Client: How does a binder cover an oily pocket rimmed with acidic side chains? My target is the heme-binding domain of rabbit cytochrome b5: VKYYTLEEIKKHNHSKSTWLILHHKVYDLTKFLEEHPGGEEVLREQAGGDATENFEDVGHSTDARELSKTFIIGELH

My starting design is a 91-residue helical minibinder: SERELARAAIKLLVEDLEILLERKDFSGDEDLRRIIEDAIAKFKEFLEKGDFDLEKVKEDFKDFFREIYERFPSRESDFRFIYTFAKAAAQ

Predicted structure:
């Protein structure tokens, strides 16, 4: 298991590298957000951090949660 | 096939949008609720047709999220992963 610090993860907040934390696991979403309709400014404000609370408030389907597992690249240190 | 991947993406999108409507409070944002409900209906219609227009589906997908981000920027976080997972399912 690869471990990443918050400082490392925070740098990944732009269209060329977009990471997020859900339940202490680090997700690489870069490929799917290269052409984000909200633009790179939105990514810089919303990526590179812990999104767990918001993710769970929205709920997301079982299918979405299973799909998300394929984007895990490591864990938060 | 690209069409079958798009079908999977639309199905996932609709599932997550329905859960969003169930989980979040839209009082004060009735226009947003209506936009989401209309999008769900439109995307379900594509699923029912079977032989849907792939380019039209892609256009409608982009237009929906663009409208959300332009008109309801404070709600971006509610749609962030919904957008992401639908994109992922299409690939």
């Amino acid at each position: 298991v690869k471990y990443y610090t918050l400082e490392e993860i925070k740098k990944h907040n732009h269209s060329k590298s977009t990471w997020l934390i859900l339940h202490h696991k680090v997700y690489d979403l870069t490929k799917f957000l290269e052409e984000h309709p909200g633009g790179e400014e939105v990514l810089r404000e919303q990526a590179g951090g812990d999104a767990t609370e918001n993710f769970e408030d929205v709920g997301h389907s079982t299918d979405a949660r299973e799909l998300s597992k394929t984007f895990i690249i490591g864990e938060l240190h | 096939s690209e069409r079958e991947l798009a079908r999977a993406a639309i199905k996932l999108l609709v599932e997550d949008l329905e859960i969003l409507l169930e989980r979040k409070d839209f009082s004060g944002d009735e226009d947003l609720r209506r936009i989401i409900e209309d999008a769900i209906a439109k995307f379900k219609e594509f699923l029912e047709k079977g032989d849907f227009d792939l380019e039209k589906v892609k256009e409608d997908f982009k237009d929906f999220f663009r409208e959300i981000y332009e008109r309801f920027p404070s709600r971006e976080s509610d749609f962030r992963f919904i957008y992401t997972f639908a994109k992922a399912a299409a690939q």

Consultant: It has to shield nonpolar surface without stranding charged groups away from water. Every structure and binding verdict here comes from computation, not measurement.

Client: What do D16E, K42L and T84I do together?

Consultant: The modelled interaction gets stronger, making this the current lead. On helix 1, E16 keeps aspartate's hydrogen bonds to target H60 and S61. Position 42, on helix 2, stays off the interface. On helix 4, I84 adds target L33 to its neighbours L29 and F32. That nonpolar contact may help, but no replacement is isolated.

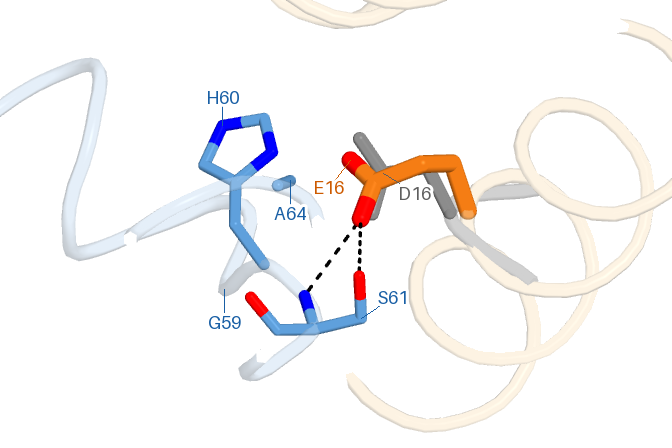
D16E near target H60 and S61, with the old side chain gray, the new one orange and target residues blue. Throughout, dashed lines are the polar contacts of just the one model drawn; some don't hold up in repeat predictions, and the text doesn't count them.

Client: What about reversing one replacement, with I84T?

Consultant: The predicted interaction is probably weaker, so I84 stays. Threonine touches target F32 and F71 but gives up L29 and L33, suggesting that isoleucine suits those leucines better in this design.

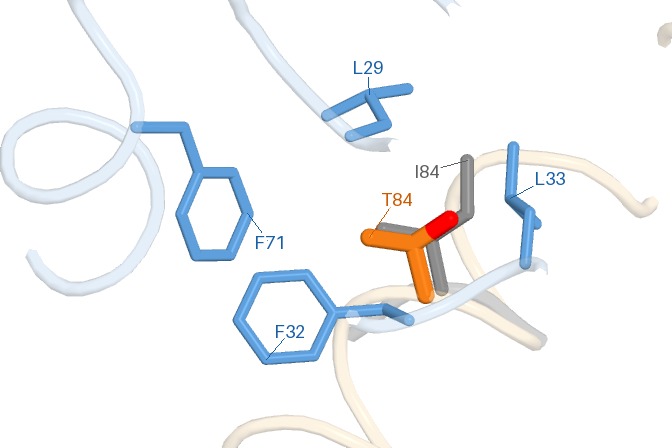
I84T among target L29, F32, L33 and F71.

Client: And R80V, F85Q and K87F, all on helix 4?

Consultant: Modelled binding is far weaker, and all are dropped. The binder cannot be placed reliably, so its new contacts are unknown. Previously R80 bonded to target Q46, K87 touched F32, and F85 nestled among F55, H60, A64, S68 and F71. Polar glutamine in that largely nonpolar pocket is one suspect.

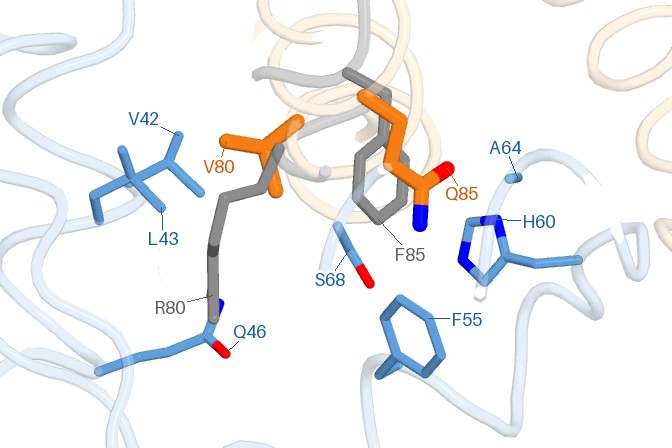
F85Q and R80V with target V42, Q46, F55 and H60.

Client: How does R23Y, on helix 1, fare?

Consultant: It weakens the modelled interaction and is discarded. Arginine touches target V58 and hydrogen-bonds to the E56 backbone; tyrosine lies against V58 and G59 without that bond. Binder F81 also loses target L22 and A51, so the cost may arise elsewhere.

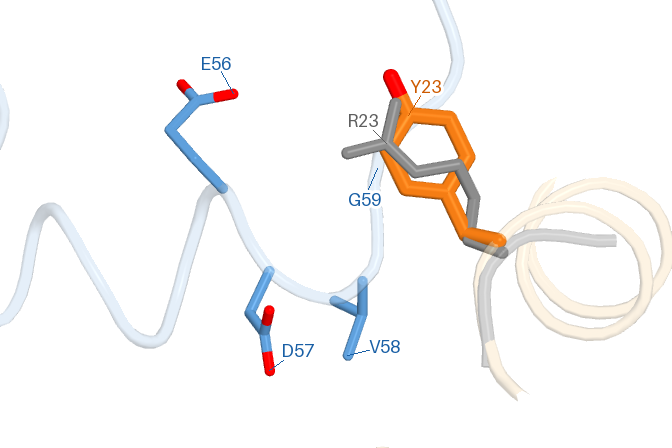
R23Y beside target E56, V58 and G59.

Client: What if it is R23K?

Consultant: Predicted binding is about level, and the current lead stands. Lysine also meets target V58 and G59 without the backbone bond, so losing that bond hardly explains tyrosine's result. A flexible positive side chain may simply suit this acidic edge.

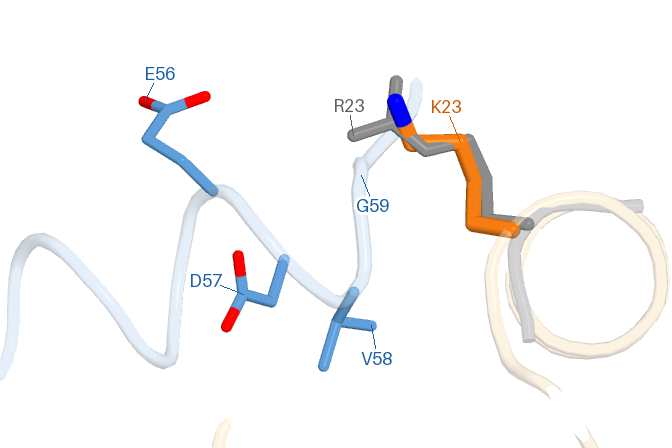
R23K beside target E56, D57, V58 and G59.

Client: Suppose R23K comes with R80F?

Consultant: The modelled interaction strengthens, and both enter the current lead. K23 behaves as before. F80 trades arginine's hydrogen bond to target Q46 for contact with L33, V42, L43 and Q46. Since R23K alone is neutral, the credit points to phenylalanine, presumably because its ring covers that oily patch.

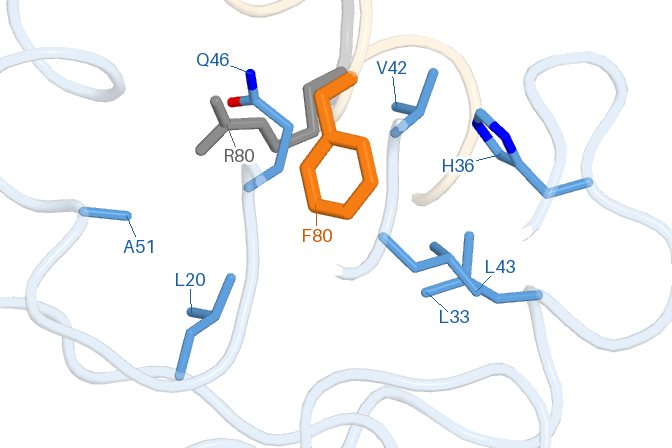
R80F among target L33, V42, L43 and Q46.

Client: What comes of K23R, Y69F and E76S?

Consultant: Computed binding hardly moves, so none is kept. R23 bonds to the target backbone again. On helix 3, F69 loses tyrosine's hydrogen bond to target H36 but still covers H36, P37, G38 and V42. On helix 4, S76 removes a negative charge near target E45, yet only grazes V42, where glutamate rested. Gains and losses may cancel.

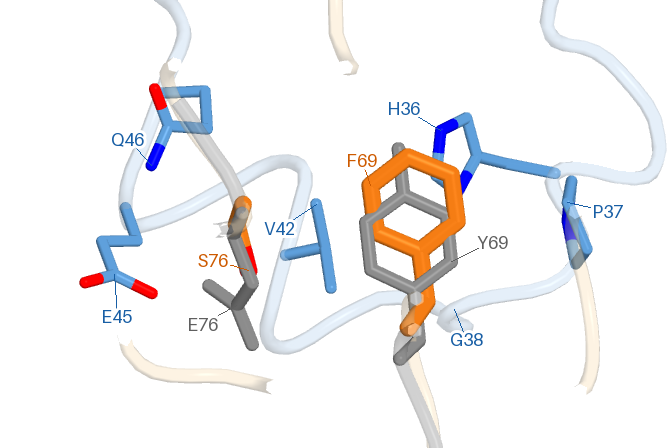
Y69F and E76S with target H36, P37, V42 and E45.

Client: And E76H by itself?

Consultant: The modelled interaction gets slightly stronger, and H76 is carried forward. Glutamate touched target V42 and sat near the like-charged E45; histidine leans on E45 and hydrogen-bonds to it. Exchanging repulsion for a bond plausibly explains the gain.

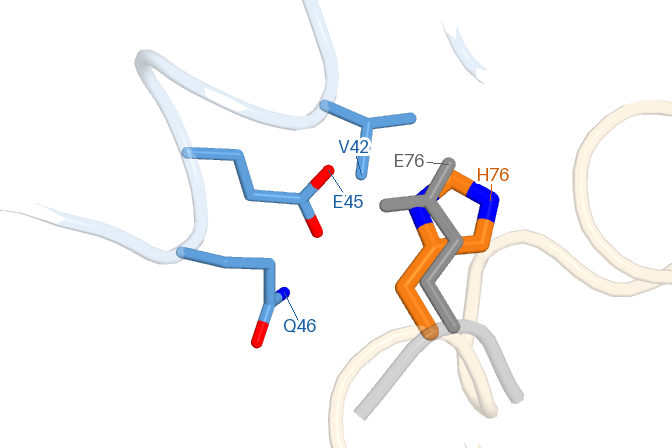
E76H near target V42, E45 and Q46.

Client: How does a round of K23R, Y69F and I84T go?

Consultant: Slightly stronger predicted binding makes this the current lead. R23 recovers its bond to the target's E56 backbone, F69 keeps tyrosine's neighbours, and T84 this time retains target L29, F32 and L33. The contacts single out no cause, and threonine's probable cost earlier suggests that context matters.

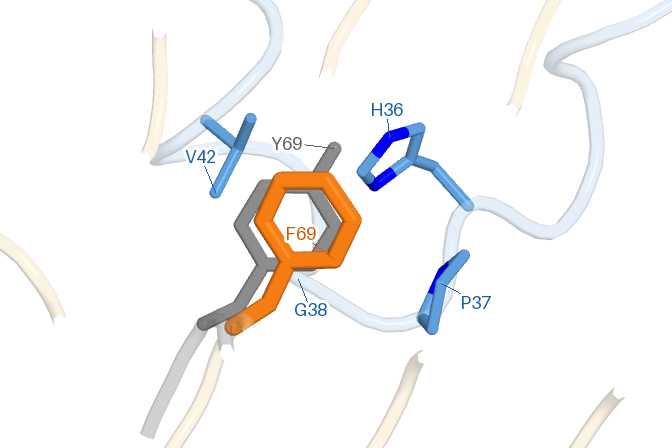
Y69F against target H36, P37, G38 and V42.

Client: What happens with F80R?

Consultant: The modelled interaction becomes far weaker, so F80 stays. Arginine forms a salt bridge with target E45, and the residue makes a backbone hydrogen bond with H36, but the ring's contacts with L33, V42, L43 and Q46 vanish. Polar links apparently cannot repay the lost nonpolar cover.

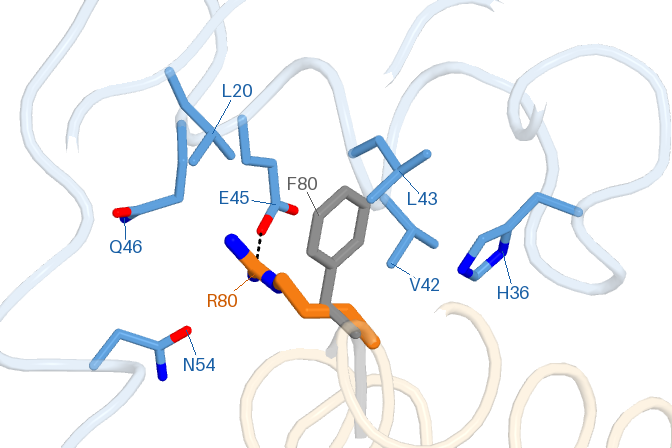
F80R with target H36, V42, L43 and E45.

Client: What about I19V, H76N and S77L?

Consultant: Predicted binding weakens sharply, and the set is rejected. On helix 1, V19 still meets target G59, H60 and S61. N76 keeps target V42 but loses the E45 bond, while L77, beside it, adds Q46 to its contact with N54. Binder F80 also slips off target V42. Disruption around that patch could be responsible, though the replacements cannot be separated.

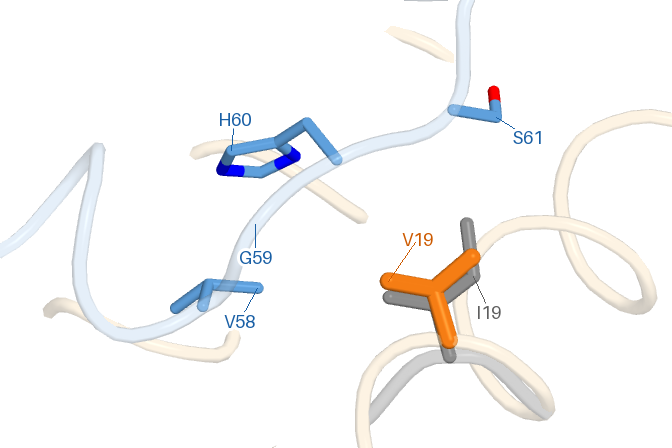
I19V beside target G59, H60 and S61.

Client: And F80N?

Consultant: That gives a far weaker modelled interaction, leaving the current lead in place. Asparagine hydrogen-bonds to target H36, Q46 and the V42 backbone, but of phenylalanine's packing partners it retains only L43. As with arginine, added hydrogen bonds seem a poor substitute for a large nonpolar surface.

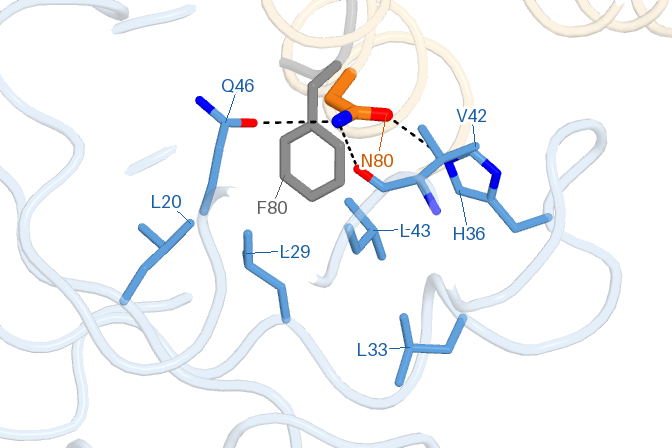
F80N among target H36, V42, L43 and Q46.

Client: How do F69A and F80Y do as a pair?

Consultant: Computed binding is much weaker, so neither is adopted. A69 merely brushes target G38 and V42, abandoning H36 and P37. Y80 touches target L20 and bonds to Q46, but leaves L33, V42 and L43. The missing ring, the added hydroxyl or both could be at fault.

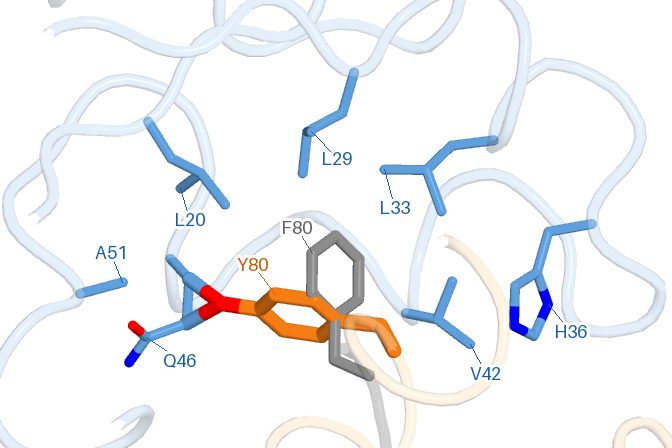
F80Y with target L20, L33, V42 and Q46.

Client: What does Y83L do on helix 4?

Consultant: The modelled interaction is essentially unchanged, and Y83 remains. Leucine keeps target H36 and P37 while losing L33, and binder K87 picks up target F32. An aromatic ring appears dispensable here.

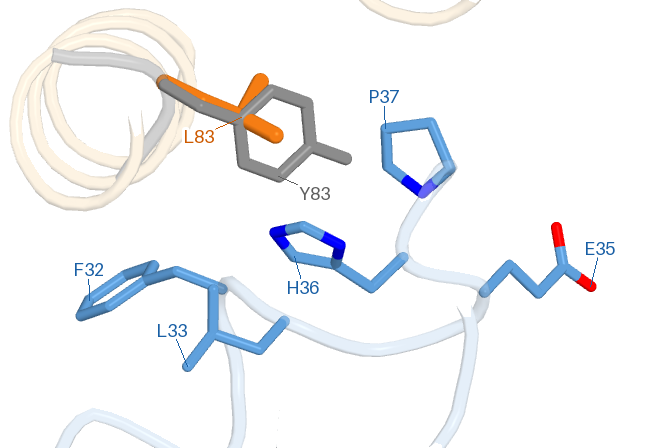
Y83L near target L33, H36 and P37.

Client: What about R23K, H76S and T84V?

Consultant: Together they make the predicted interaction weaker and are set aside. K23 loses the bond to the target's E56 backbone, and S76 loses the one to E45, scarcely reaching the surface. V84 keeps threonine's neighbours. Because R23K was neutral earlier, losing histidine is a reasonable but unproven explanation.

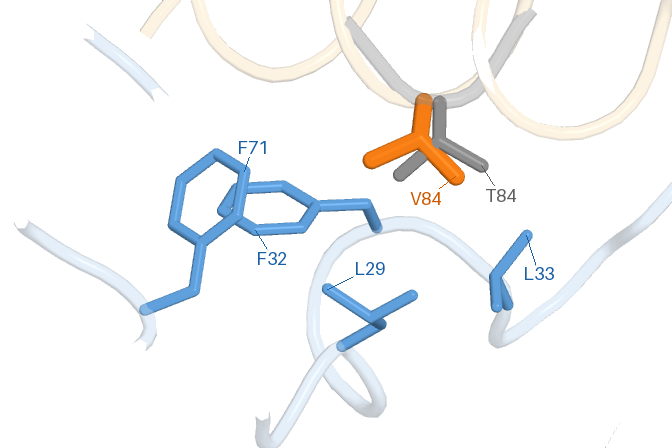
T84V among target L29, F32 and L33.

Client: And D78W with K87W, both on helix 4?

Consultant: Modelled binding ends up far weaker, so both are discarded. W78, like aspartate, only skims target V58, while W87 settles against F32, which lysine hardly reached. Binder F69 and H76 lose target V42, and binder L20 loses V58. The bulky rings may shift the fit, though their own contacts do not explain the drop.

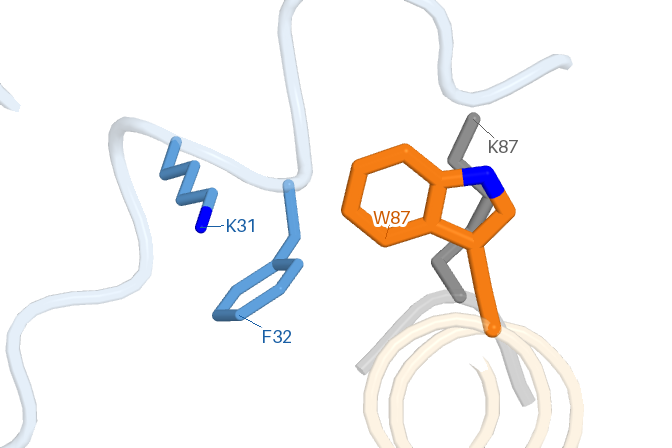
K87W beside target K31 and F32.

Client: Which design is best overall?

Consultant: The lead from the K23R, Y69F and I84T round, with far stronger predicted binding than the start. Its net replacements are D16E, K42L, Y69F, E76H and R80F: SERELARAAIKLLVEELEILLERKDFSGDEDLRRIIEDAIALFKEFLEKGDFDLEKVKEDFKDFFREIFERFPSRHSDFFFIYTFAKAAAQ

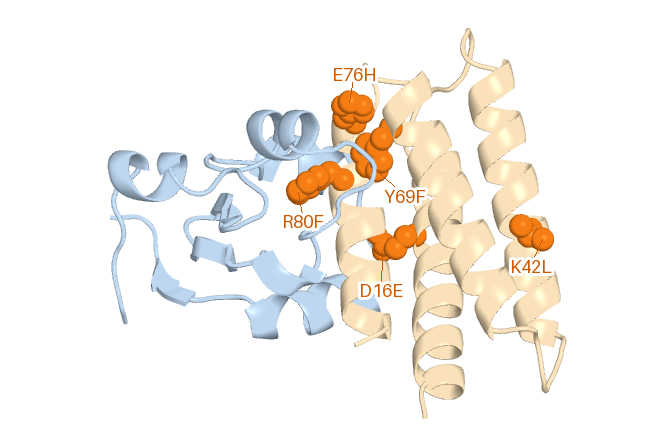
The final complex, with the target pale blue, the binder pale orange and side chains that differ from the start as orange spheres.

Client: So what does this target want from a binder?

Consultant: The predictions favor a nonpolar face on helix 4. The clearest case is phenylalanine at 80, against target L33, V42 and L43. Binder F81 and F85 flank target F55, and F69 covers the loop around target P37, although none of these three rings is removed on its own. Positions 83 and 84 appear more tolerant, accepting tyrosine or leucine and, depending on context, threonine or isoleucine.

Around the rim, the models favor histidine over glutamate at 76, facing target E45, and arginine or lysine over tyrosine at 23. An acidic residue at 16 supplies hydrogen bonds to target H60 and S61. The predictions argue against arginine or asparagine at 80 and, less directly, against shrinking 69 to alanine, making 85 polar or putting tryptophans at both 78 and 87.